# Mutating a nanobody against ribonuclease VapC

A glutamine on one helix of ribonuclease VapC, from Microbacteriaceae, lies against the CDR3 loop of the nanobody examined here. Around it is a largely helical surface that mixes arginines with hydrophobic side chains. All structures and binding changes described below come from computation, not experiment.

Target: MIIVDTNVWSESLRPQPDQAVLAWLREQHREAHLAVTTVHELQFGVLNMPEGARKESLERAVSRMLVQLAPRVISYDYAAAIAHAELRHHARETGRAISSEDGQILAIAALNGASIATRNVRDFDGFGVPIVNPWEAS

Starting nanobody: QVQLQESGGGLVQPGGSLRLSCIASGRLSSNAAIGWFRQVPGKERTFVSGINLATDFIYYVNSVKGRFTISRDRAKNTVYLQMNSLKPEDTAVYYCAALEGYLDPDYWGQGTQVTVSS

In silico complex, binder last:
Amino acid sequence: MIIVDTNVWSESLRPQPDQAVLAWLREQHREAHLAVTTVHELQFGVLNMPEGARKESLERAVSRMLVQLAPRVISYDYAAAIAHAELRHHARETGRAISSEDGQILAIAALNGASIATRNVRDFDGFGVPIVNPWEAS
Amino acid sequence: QVQLQESGGGLVQPGGSLRLSCIASGRLSSNAAIGWFRQVPGKERTFVSGINLATDFIYYVNSVKGRFTISRDRAKNTVYLQMNSLKPEDTAVYYCAALEGYLDPDYWGQGTQVTVSS
Repeated sequence: MIIVDTNVWSESLRPQPDQAVLAWLREQHREAHLAVTTVHELQFGVLNMPEGARKESLERAVSRMLVQLAPRVISYDYAAAIAHAELRHHARETGRAISSEDGQILAIAALNGASIATRNVRDFDGFGVPIVNPWEAS
Repeated sequence: QVQLQESGGGLVQPGGSLRLSCIASGRLSSNAAIGWFRQVPGKERTFVSGINLATDFIYYVNSVKGRFTISRDRAKNTVYLQMNSLKPEDTAVYYCAALEGYLDPDYWGQGTQVTVSS
């Protein structure tokens, strides 16, 4: 199981996406999952766009992705919230900053024994979760 | 190999209704989704609505919300698109597609023409 961070999914939605990232996503299609946090970020990103053809195009792409990936969305539930609090406490004791969104993704990954795919390796490194960067995974 | 066949297209007046069917034959993966797409001449196919067959999760693009409804008959391996309150801008060739792998559709039907004009 690989929890794929929002920036990796967002790359697939760009007009000229990095082809290595797309190839990596195709290779990992059976293992690729997403935290519910990413669903929220993608939907909010679409809602924030000015009305027009660009918003409609991105809405169509995100809607298709979420239908296809529905069984691969992992909720931030009661157990994830407890795991998140423990990770946040550990970060504080070790002088690390972690955003709320990254903490949610990290807690979901840790609870499920998953790795994380992200461009921002430093944001997740050091919490005992394996990290892969699809831009550098060739 | 999966084969998809659409039916139910036709000519209808604005405000009218049509029901499209997508019959799947062959073996789809357990996590497959069926998507409805539409295409106007000179433009690419665009996503309209879809259903994940594992979870029954359904999504509609904003332009069709409240007017279009997906349903399925598991016994017949058929997905339906009920299209109500049709508008001239809904005129297109409608395709169903199987979404099994990475985000690109893996299999396409032949298309069915929907024309909304007075």

Numbering is sequential along each chain, not by an antibody scheme. Nanobody Leu99, Gly101 and Tyr102 meet that glutamine, target Gln68. The nanobody's CDR2 covers target Val67, Ala70 and Pro71, and its framework rests on target Arg60 and Arg64. Every mutation is in the nanobody, and each mutant is built from and compared with the current lead, initially the starting design.

## Gly50Ala

Gly50Ala sharply reduces predicted binding. Gly50, in CDR2, only grazes target Val67, and the mutant cannot be placed on the target with confidence. Glycine has no side chain, so even a methyl group may crowd this spot or strain the backbone.

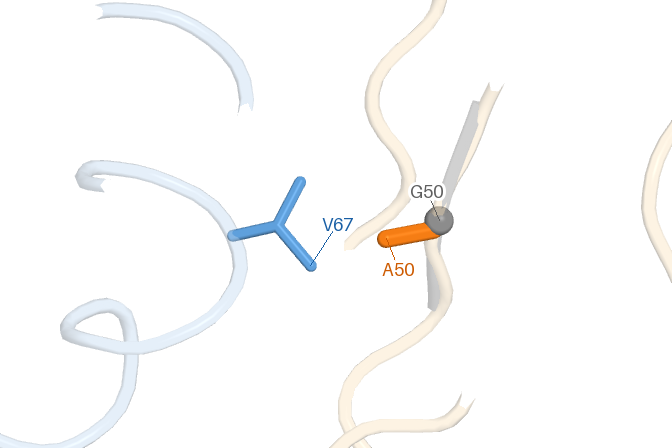
Gly50Ala overlaid on the earlier pose near target Val67, with the old residue gray, the new orange and the target blue. In every panel, a dashed line is a polar contact in that particular model; the text follows the consensus of the predictions, so the two can differ.

## Gly101Tyr/Leu103Ile/Pro105Ile

With Gly101Tyr/Leu103Ile/Pro105Ile, all in CDR3, predicted affinity falls. Tyr101 keeps the backbone hydrogen bond to target Gln68 and reaches target His29, while Ile105 leans on target Arg64. Ile103 trades a backbone hydrogen bond to Arg64 for contact with target Leu25 and Arg26. The added packing does not pay off, though no single mutation can be blamed.

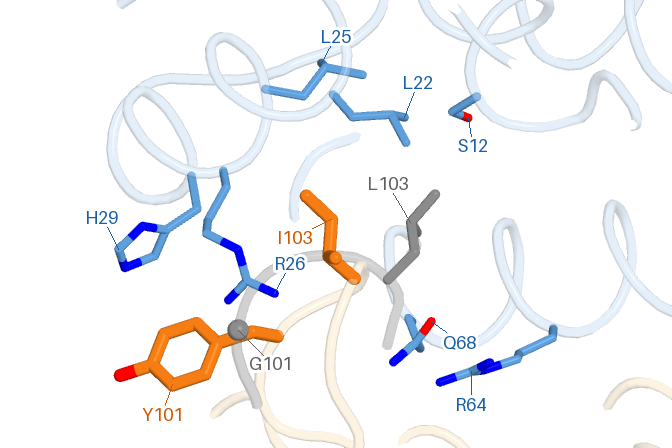
Leu103Ile and Gly101Tyr, with target Leu25, Arg26, His29, Arg64 and Gln68.

## Gly50Phe

Gly50Phe is computed to be strongly unfavorable. No reliable pose emerges, as with alanine, which suggests that there is no room for a side chain beside target Val67.

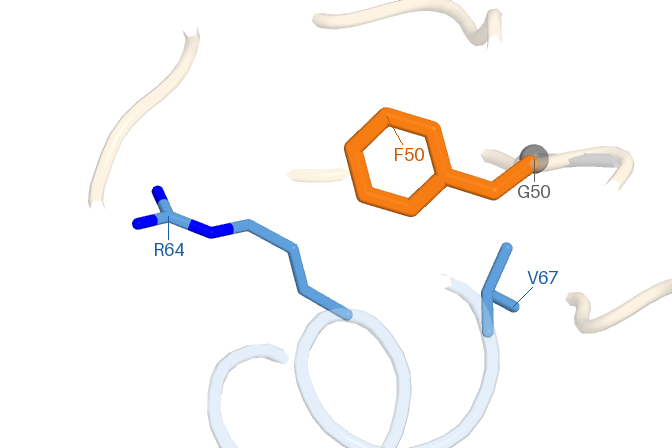
Gly50Phe overlaid on the earlier pose, with target Arg64 and Val67.

## Tyr59Ser/Gly101Leu/Leu103Trp

Predicted affinity rises greatly with Tyr59Ser/Gly101Leu/Leu103Trp, which becomes the current lead. In CDR2, Tyr59 touches target Ser63 and Val67 and hydrogen-bonds to target Gln43; Ser59 instead bonds to the Ser63 backbone. Nanobody Phe47 now reaches Val67 and Phe57 reaches target Leu66, so the smaller residue may let the surfaces settle closer.

Trp103 adds packing against target Leu25 and Arg26, although nanobody Tyr102 loses Leu25. Positions 101 and 103 keep their backbone hydrogen bonds. This mutant alone cannot apportion the credit.

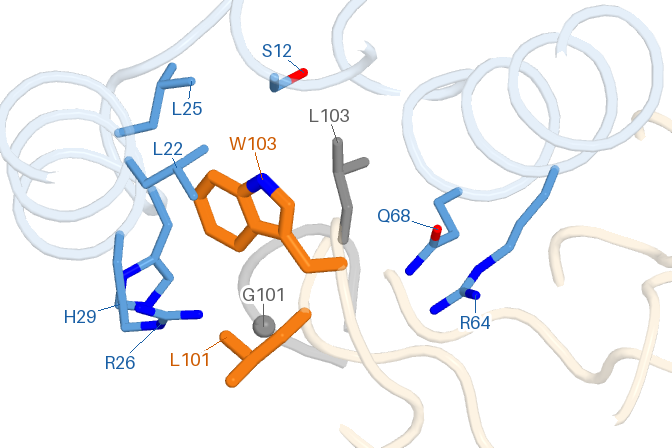
Leu103Trp and Gly101Leu, with target Leu25, Arg26, His29, Arg64 and Gln68.

## Leu101Gly

The reversion Leu101Gly improves predicted binding and is carried forward in the current lead. Either residue hydrogen-bonds to target Gln68 through its backbone, so the leucine side chain offers no evident benefit. With glycine, Trp103 gains contact with target Trp9 and a hydrogen bond to the target Leu25 backbone, and Ser59 packs against target Ser63. Glycine's flexibility plausibly helps CDR3 seat itself.

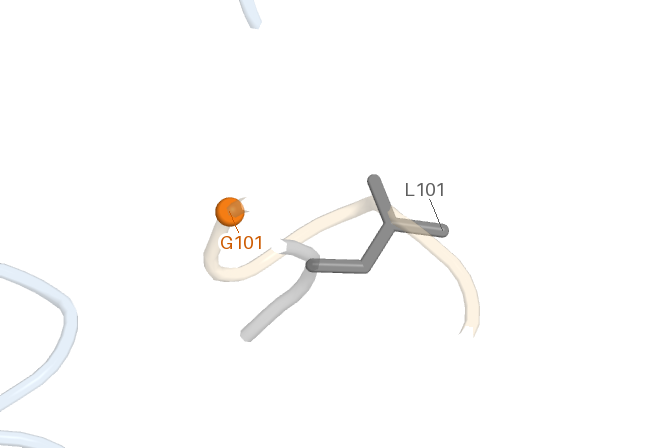
Leu101Gly, with the old binder overlaid on the new pose and no target residue near enough to draw.

## Phe57Arg

Computed binding goes down steeply with Phe57Arg. The CDR2 phenylalanine covers target Leu66, Val67 and Ala70, whereas arginine retains only Ala70. Nanobody Asn52 also leaves Val67, and CDR3 loses hydrogen bonds to target Ser12 and Leu25. A charged side chain appears ill suited to this hydrophobic patch.

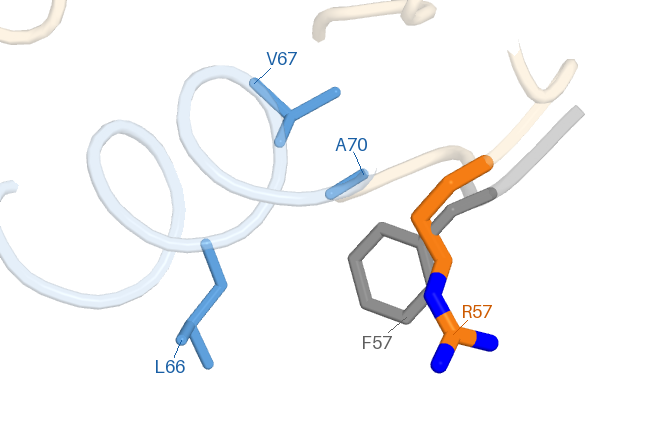
Phe57Arg, with target Leu66, Val67 and Ala70.

## Ser59Tyr

Ser59Tyr decreases predicted affinity. Tyrosine recovers target Gln43 and Val67 but gives up the bond to the target Ser63 backbone, and nanobody Phe47 and Asn52 both lose Val67. This isolates serine as a contributor in the current lead, perhaps because it leaves its neighbors room to pack.

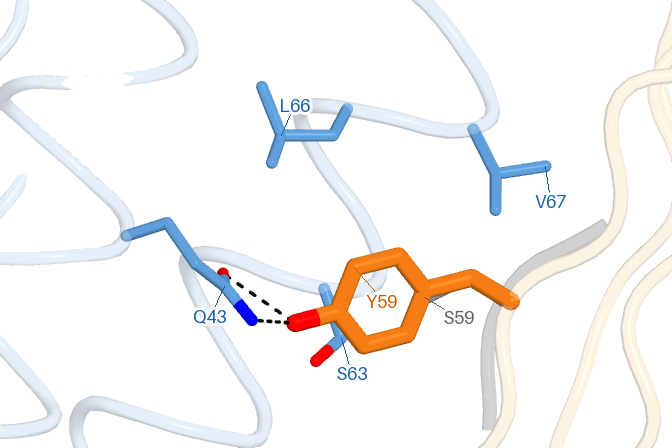
Ser59Tyr, with target Gln43, Ser63, Leu66 and Val67.

## Leu99Tyr

For Leu99Tyr, predicted binding is much reduced. Tyrosine keeps leucine's contact with target Gln68 and adds a hydrogen bond to target Arg64. However, nanobody Tyr102 moves from target Trp9 toward Arg72, while nanobody Asn31 and Phe47 lose target Pro71 and Val67, respectively. The larger ring seems to win its bond by disturbing the wider fit.

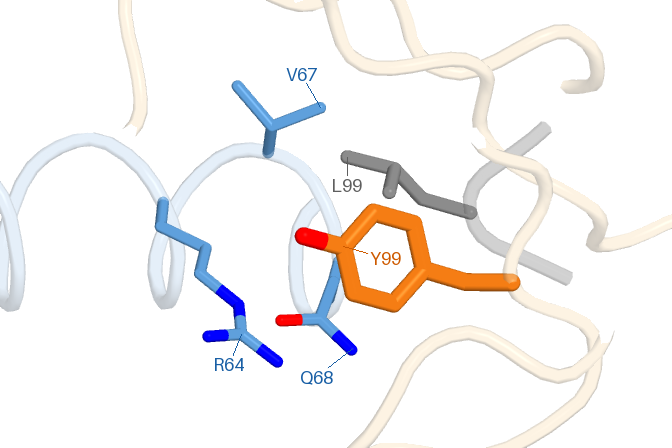
Leu99Tyr, with target Arg64, Val67 and Gln68.

## Asn31Asp/Ala54Lys/Asp104Gln

Asn31Asp/Ala54Lys/Asp104Gln leaves predicted binding essentially unchanged, and the current lead stays. Position 31, in CDR1, touches target Pro71 either way, and Lys54, in CDR2, meets that proline more fully than alanine does. Asp104 forms a salt bridge with target Arg26 in the starting design but has no stable partner in the current lead; neither does glutamine.

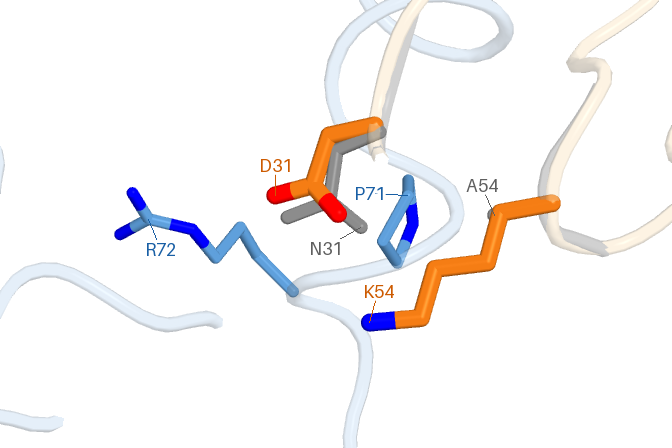
Asn31Asp and Ala54Lys, with target Pro71 and Arg72.

## Gly50Phe/Ile51Val/Leu99Ser

Predicted affinity falls drastically with Gly50Phe/Ile51Val/Leu99Ser. The complex is too uncertain for its contacts to be read. Gly50Phe, already damaging alone, could suffice, so little is learned about trimming Ile51 near target Val67 or Leu99 against target Gln68.

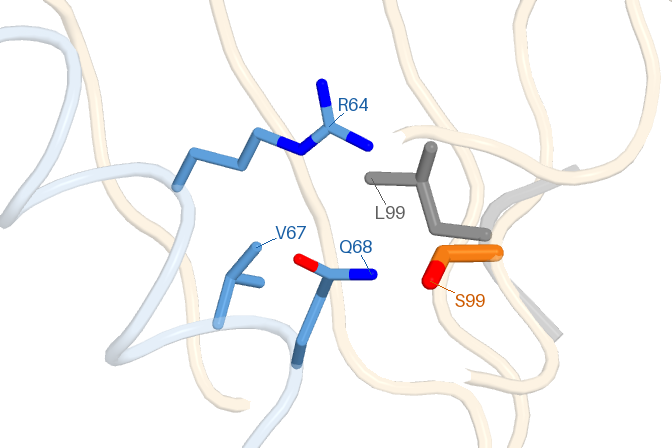
Leu99Ser overlaid on the earlier pose, with target Arg64, Val67 and Gln68.

## Phe57Arg/Leu99Ile/Asp106Glu

The combination Phe57Arg/Leu99Ile/Asp106Glu is computed to be highly unfavorable. It yields no dependable binding mode. Besides repeating the costly arginine, it reshapes the side chain against target Gln68 and lengthens the CDR3 acid that pairs with target Arg64. Their separate effects are unresolved.

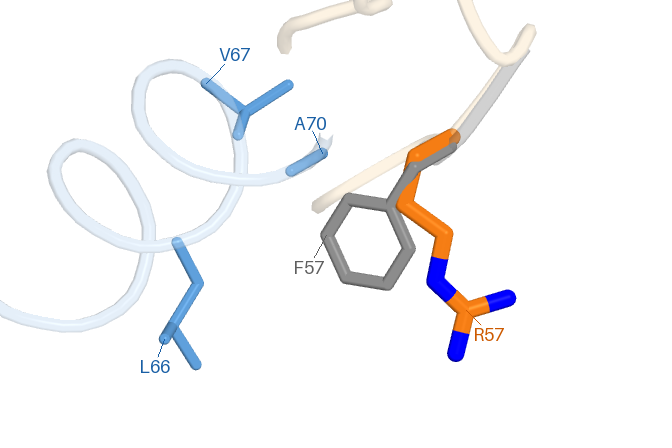
Phe57Arg overlaid on the earlier pose, with target Leu66, Val67 and Ala70.

## Asp104Gln

With Asp104Gln alone, computed binding holds about level. Neither residue engages the target consistently, which probably explains why the charge is dispensable.

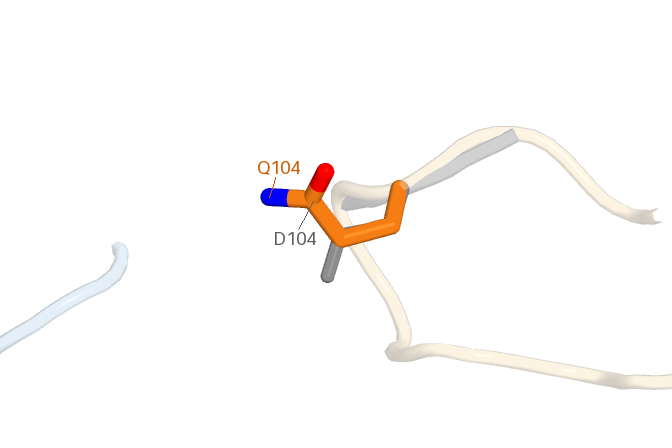
Asp104Gln, with no target residue near enough to draw.

## Ser59Leu/Trp103His/Asp106Tyr

Ser59Leu/Trp103His/Asp106Tyr reduces predicted binding. Leu59 exchanges serine's hydrogen bond for packing against target Leu66 and Val67, while nanobody Phe57 and Phe47 lose those contacts. Trp103 spans target Trp9, Arg26, His29, Ala32, Leu69 and Arg72, but His103 makes only a backbone hydrogen bond to target Arg64. Tyr106 forfeits the Arg64 salt bridge. Any of these losses may contribute.

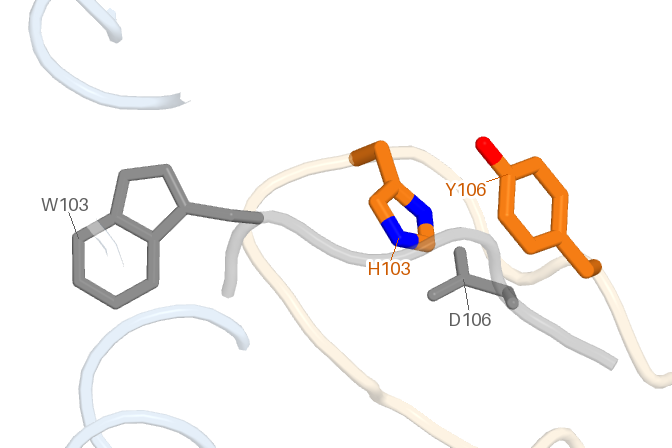
Trp103His and Asp106Tyr, with the old binder overlaid on the new pose and no target residue near enough to draw.

## Phe57Ile/Ser59Arg/Tyr102Ser

Computed binding goes down with Phe57Ile/Ser59Arg/Tyr102Ser. Ile57 holds only target Ala70, while Arg59 stretches across target Leu66 and Val67 and bonds to target Gln43. Tyr102 lies against target Trp9, Met65 and Leu69 and hydrogen-bonds to Ser12; serine scarcely reaches the target, and neighboring Trp103 sheds contacts too. Losing the tyrosine is a plausible cause, but it is not isolated.

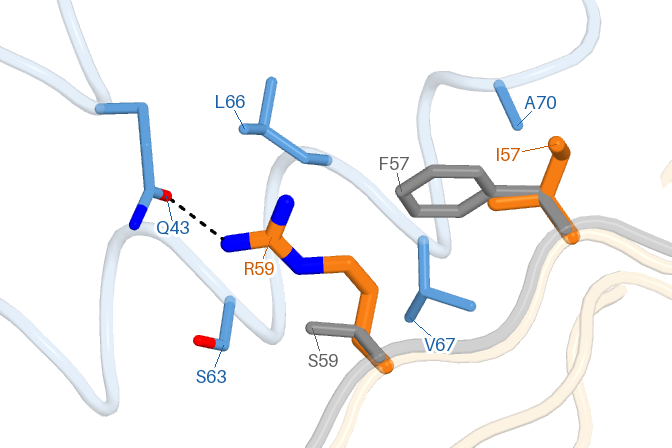
Ser59Arg and Phe57Ile, with target Gln43, Ser63, Leu66, Val67 and Ala70.

## Trp103Gly

Trp103Gly has little effect on predicted affinity, and the current lead keeps tryptophan. The ring's broad packing disappears, but Gly103 forms backbone hydrogen bonds to target Arg64 and Gln68, and nanobody Asp104 takes over the Arg64 salt bridge from Asp106. The loop apparently compensates by rearranging. A residue with extensive contacts need not be indispensable.

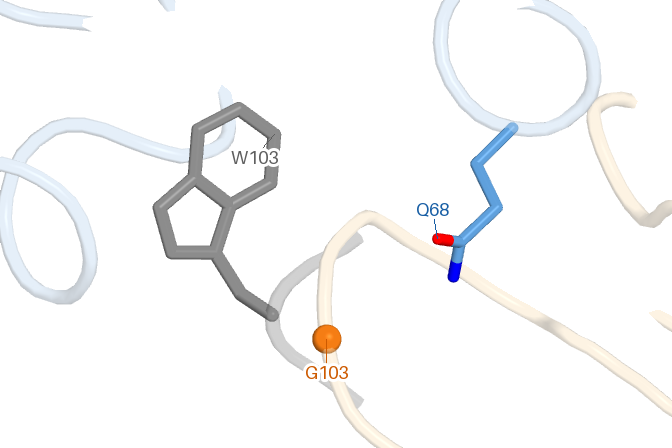
Trp103Gly near target Gln68, with the old binder overlaid on the new pose.

## Leu99Thr

Predicted affinity decreases sharply with Leu99Thr. Threonine still touches target Gln68, so the local contact does not explain the loss. Elsewhere, nanobody Tyr102 switches its hydrogen bond from target Ser12 to the His29 backbone, and the framework loosens against target Arg60 and Val67. Since tyrosine also fares poorly, leucine's shape may hold CDR3 in register.

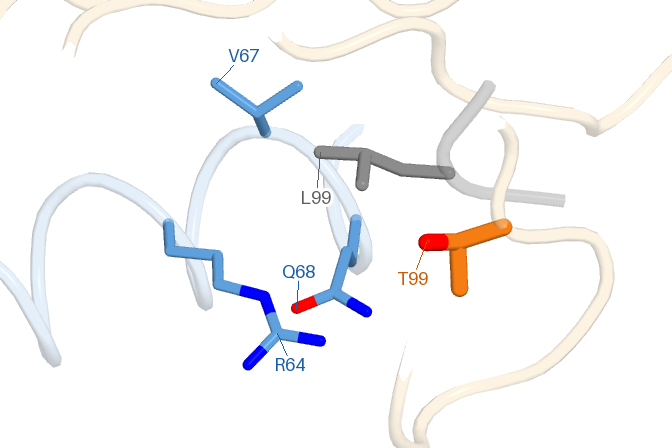
Leu99Thr, with target Arg64, Val67 and Gln68.

## Phe57Val/Ser59Tyr/Trp103Leu

Predicted binding is about the same for Phe57Val/Ser59Tyr/Trp103Leu, which is not carried forward. Val57 retains only target Ala70, but Tyr59 covers the vacated Leu66 and Val67. Leu103 makes a smaller contact, with target Leu25 and Arg26, and nanobody Tyr102 gains packing against target Ser12. Because Ser59Tyr is unfavorable alone, positions 57 and 59 may share space, with a large residue fitting better beside a small one.

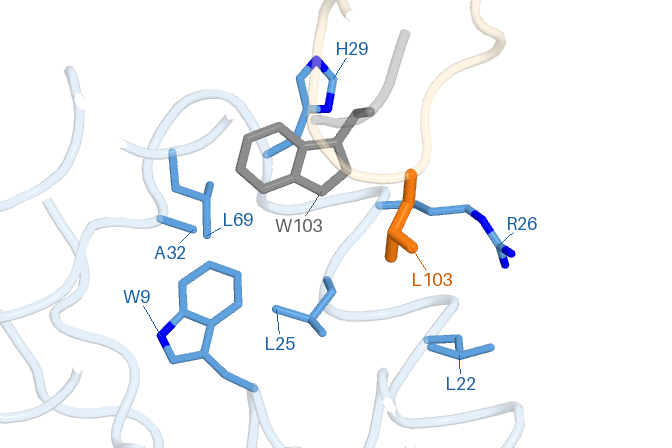
Trp103Leu, with target Trp9, Leu25, Arg26, His29, Ala32 and Leu69.

## Gly50Leu/Ala54Phe/Leu99Ser

Gly50Leu/Ala54Phe/Leu99Ser causes a large fall in predicted affinity. No trustworthy complex is obtained. Positions 50 and 99 are each sensitive on their own, so the effect of phenylalanine near target Pro71 cannot be judged.

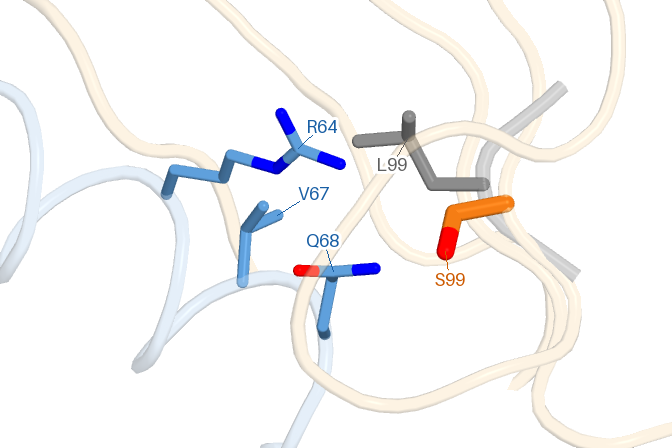
Leu99Ser overlaid on the earlier pose, with target Arg64, Val67 and Gln68.

## The final design

The best design overall is Tyr59Ser/Leu103Trp, with glycine restored at 101. Its interface is modelled with confidence, and its predicted binding is greatly improved over the start.

Final nanobody: QVQLQESGGGLVQPGGSLRLSCIASGRLSSNAAIGWFRQVPGKERTFVSGINLATDFISYVNSVKGRFTISRDRAKNTVYLQMNSLKPEDTAVYYCAALEGYWDPDYWGQGTQVTVSS

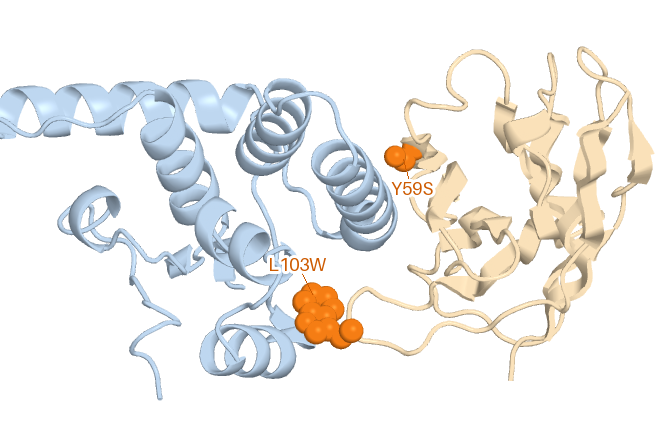
The final complex, with the target pale blue, the nanobody pale orange and side chains that differ from the start as orange spheres.

## What VapC wants from a binder

The predictions favor close packing along the target helix from Arg60 to Pro71. Nanobody Phe47 and Phe57 supply hydrophobic cover around target Val67, and a small serine at 59 suits the phenylalanine at 57. In CDR3, they favor leucine at 99 against target Gln68 and glycine at 101, bonding through its backbone.

Nanobody Tyr102 and Trp103 extend the interface toward target Trp9 and Leu69, and Asp106 pairs with target Arg64. The tyrosine and aspartate are never changed alone, so their importance is less certain, and the tryptophan can give way to glycine. Position 104 accepts an acid or an amide.

The predictions argue most strongly against adding a side chain at nanobody position 50, placing arginine at 57, or replacing Leu99. New contacts appear to help only when the surrounding fit survives.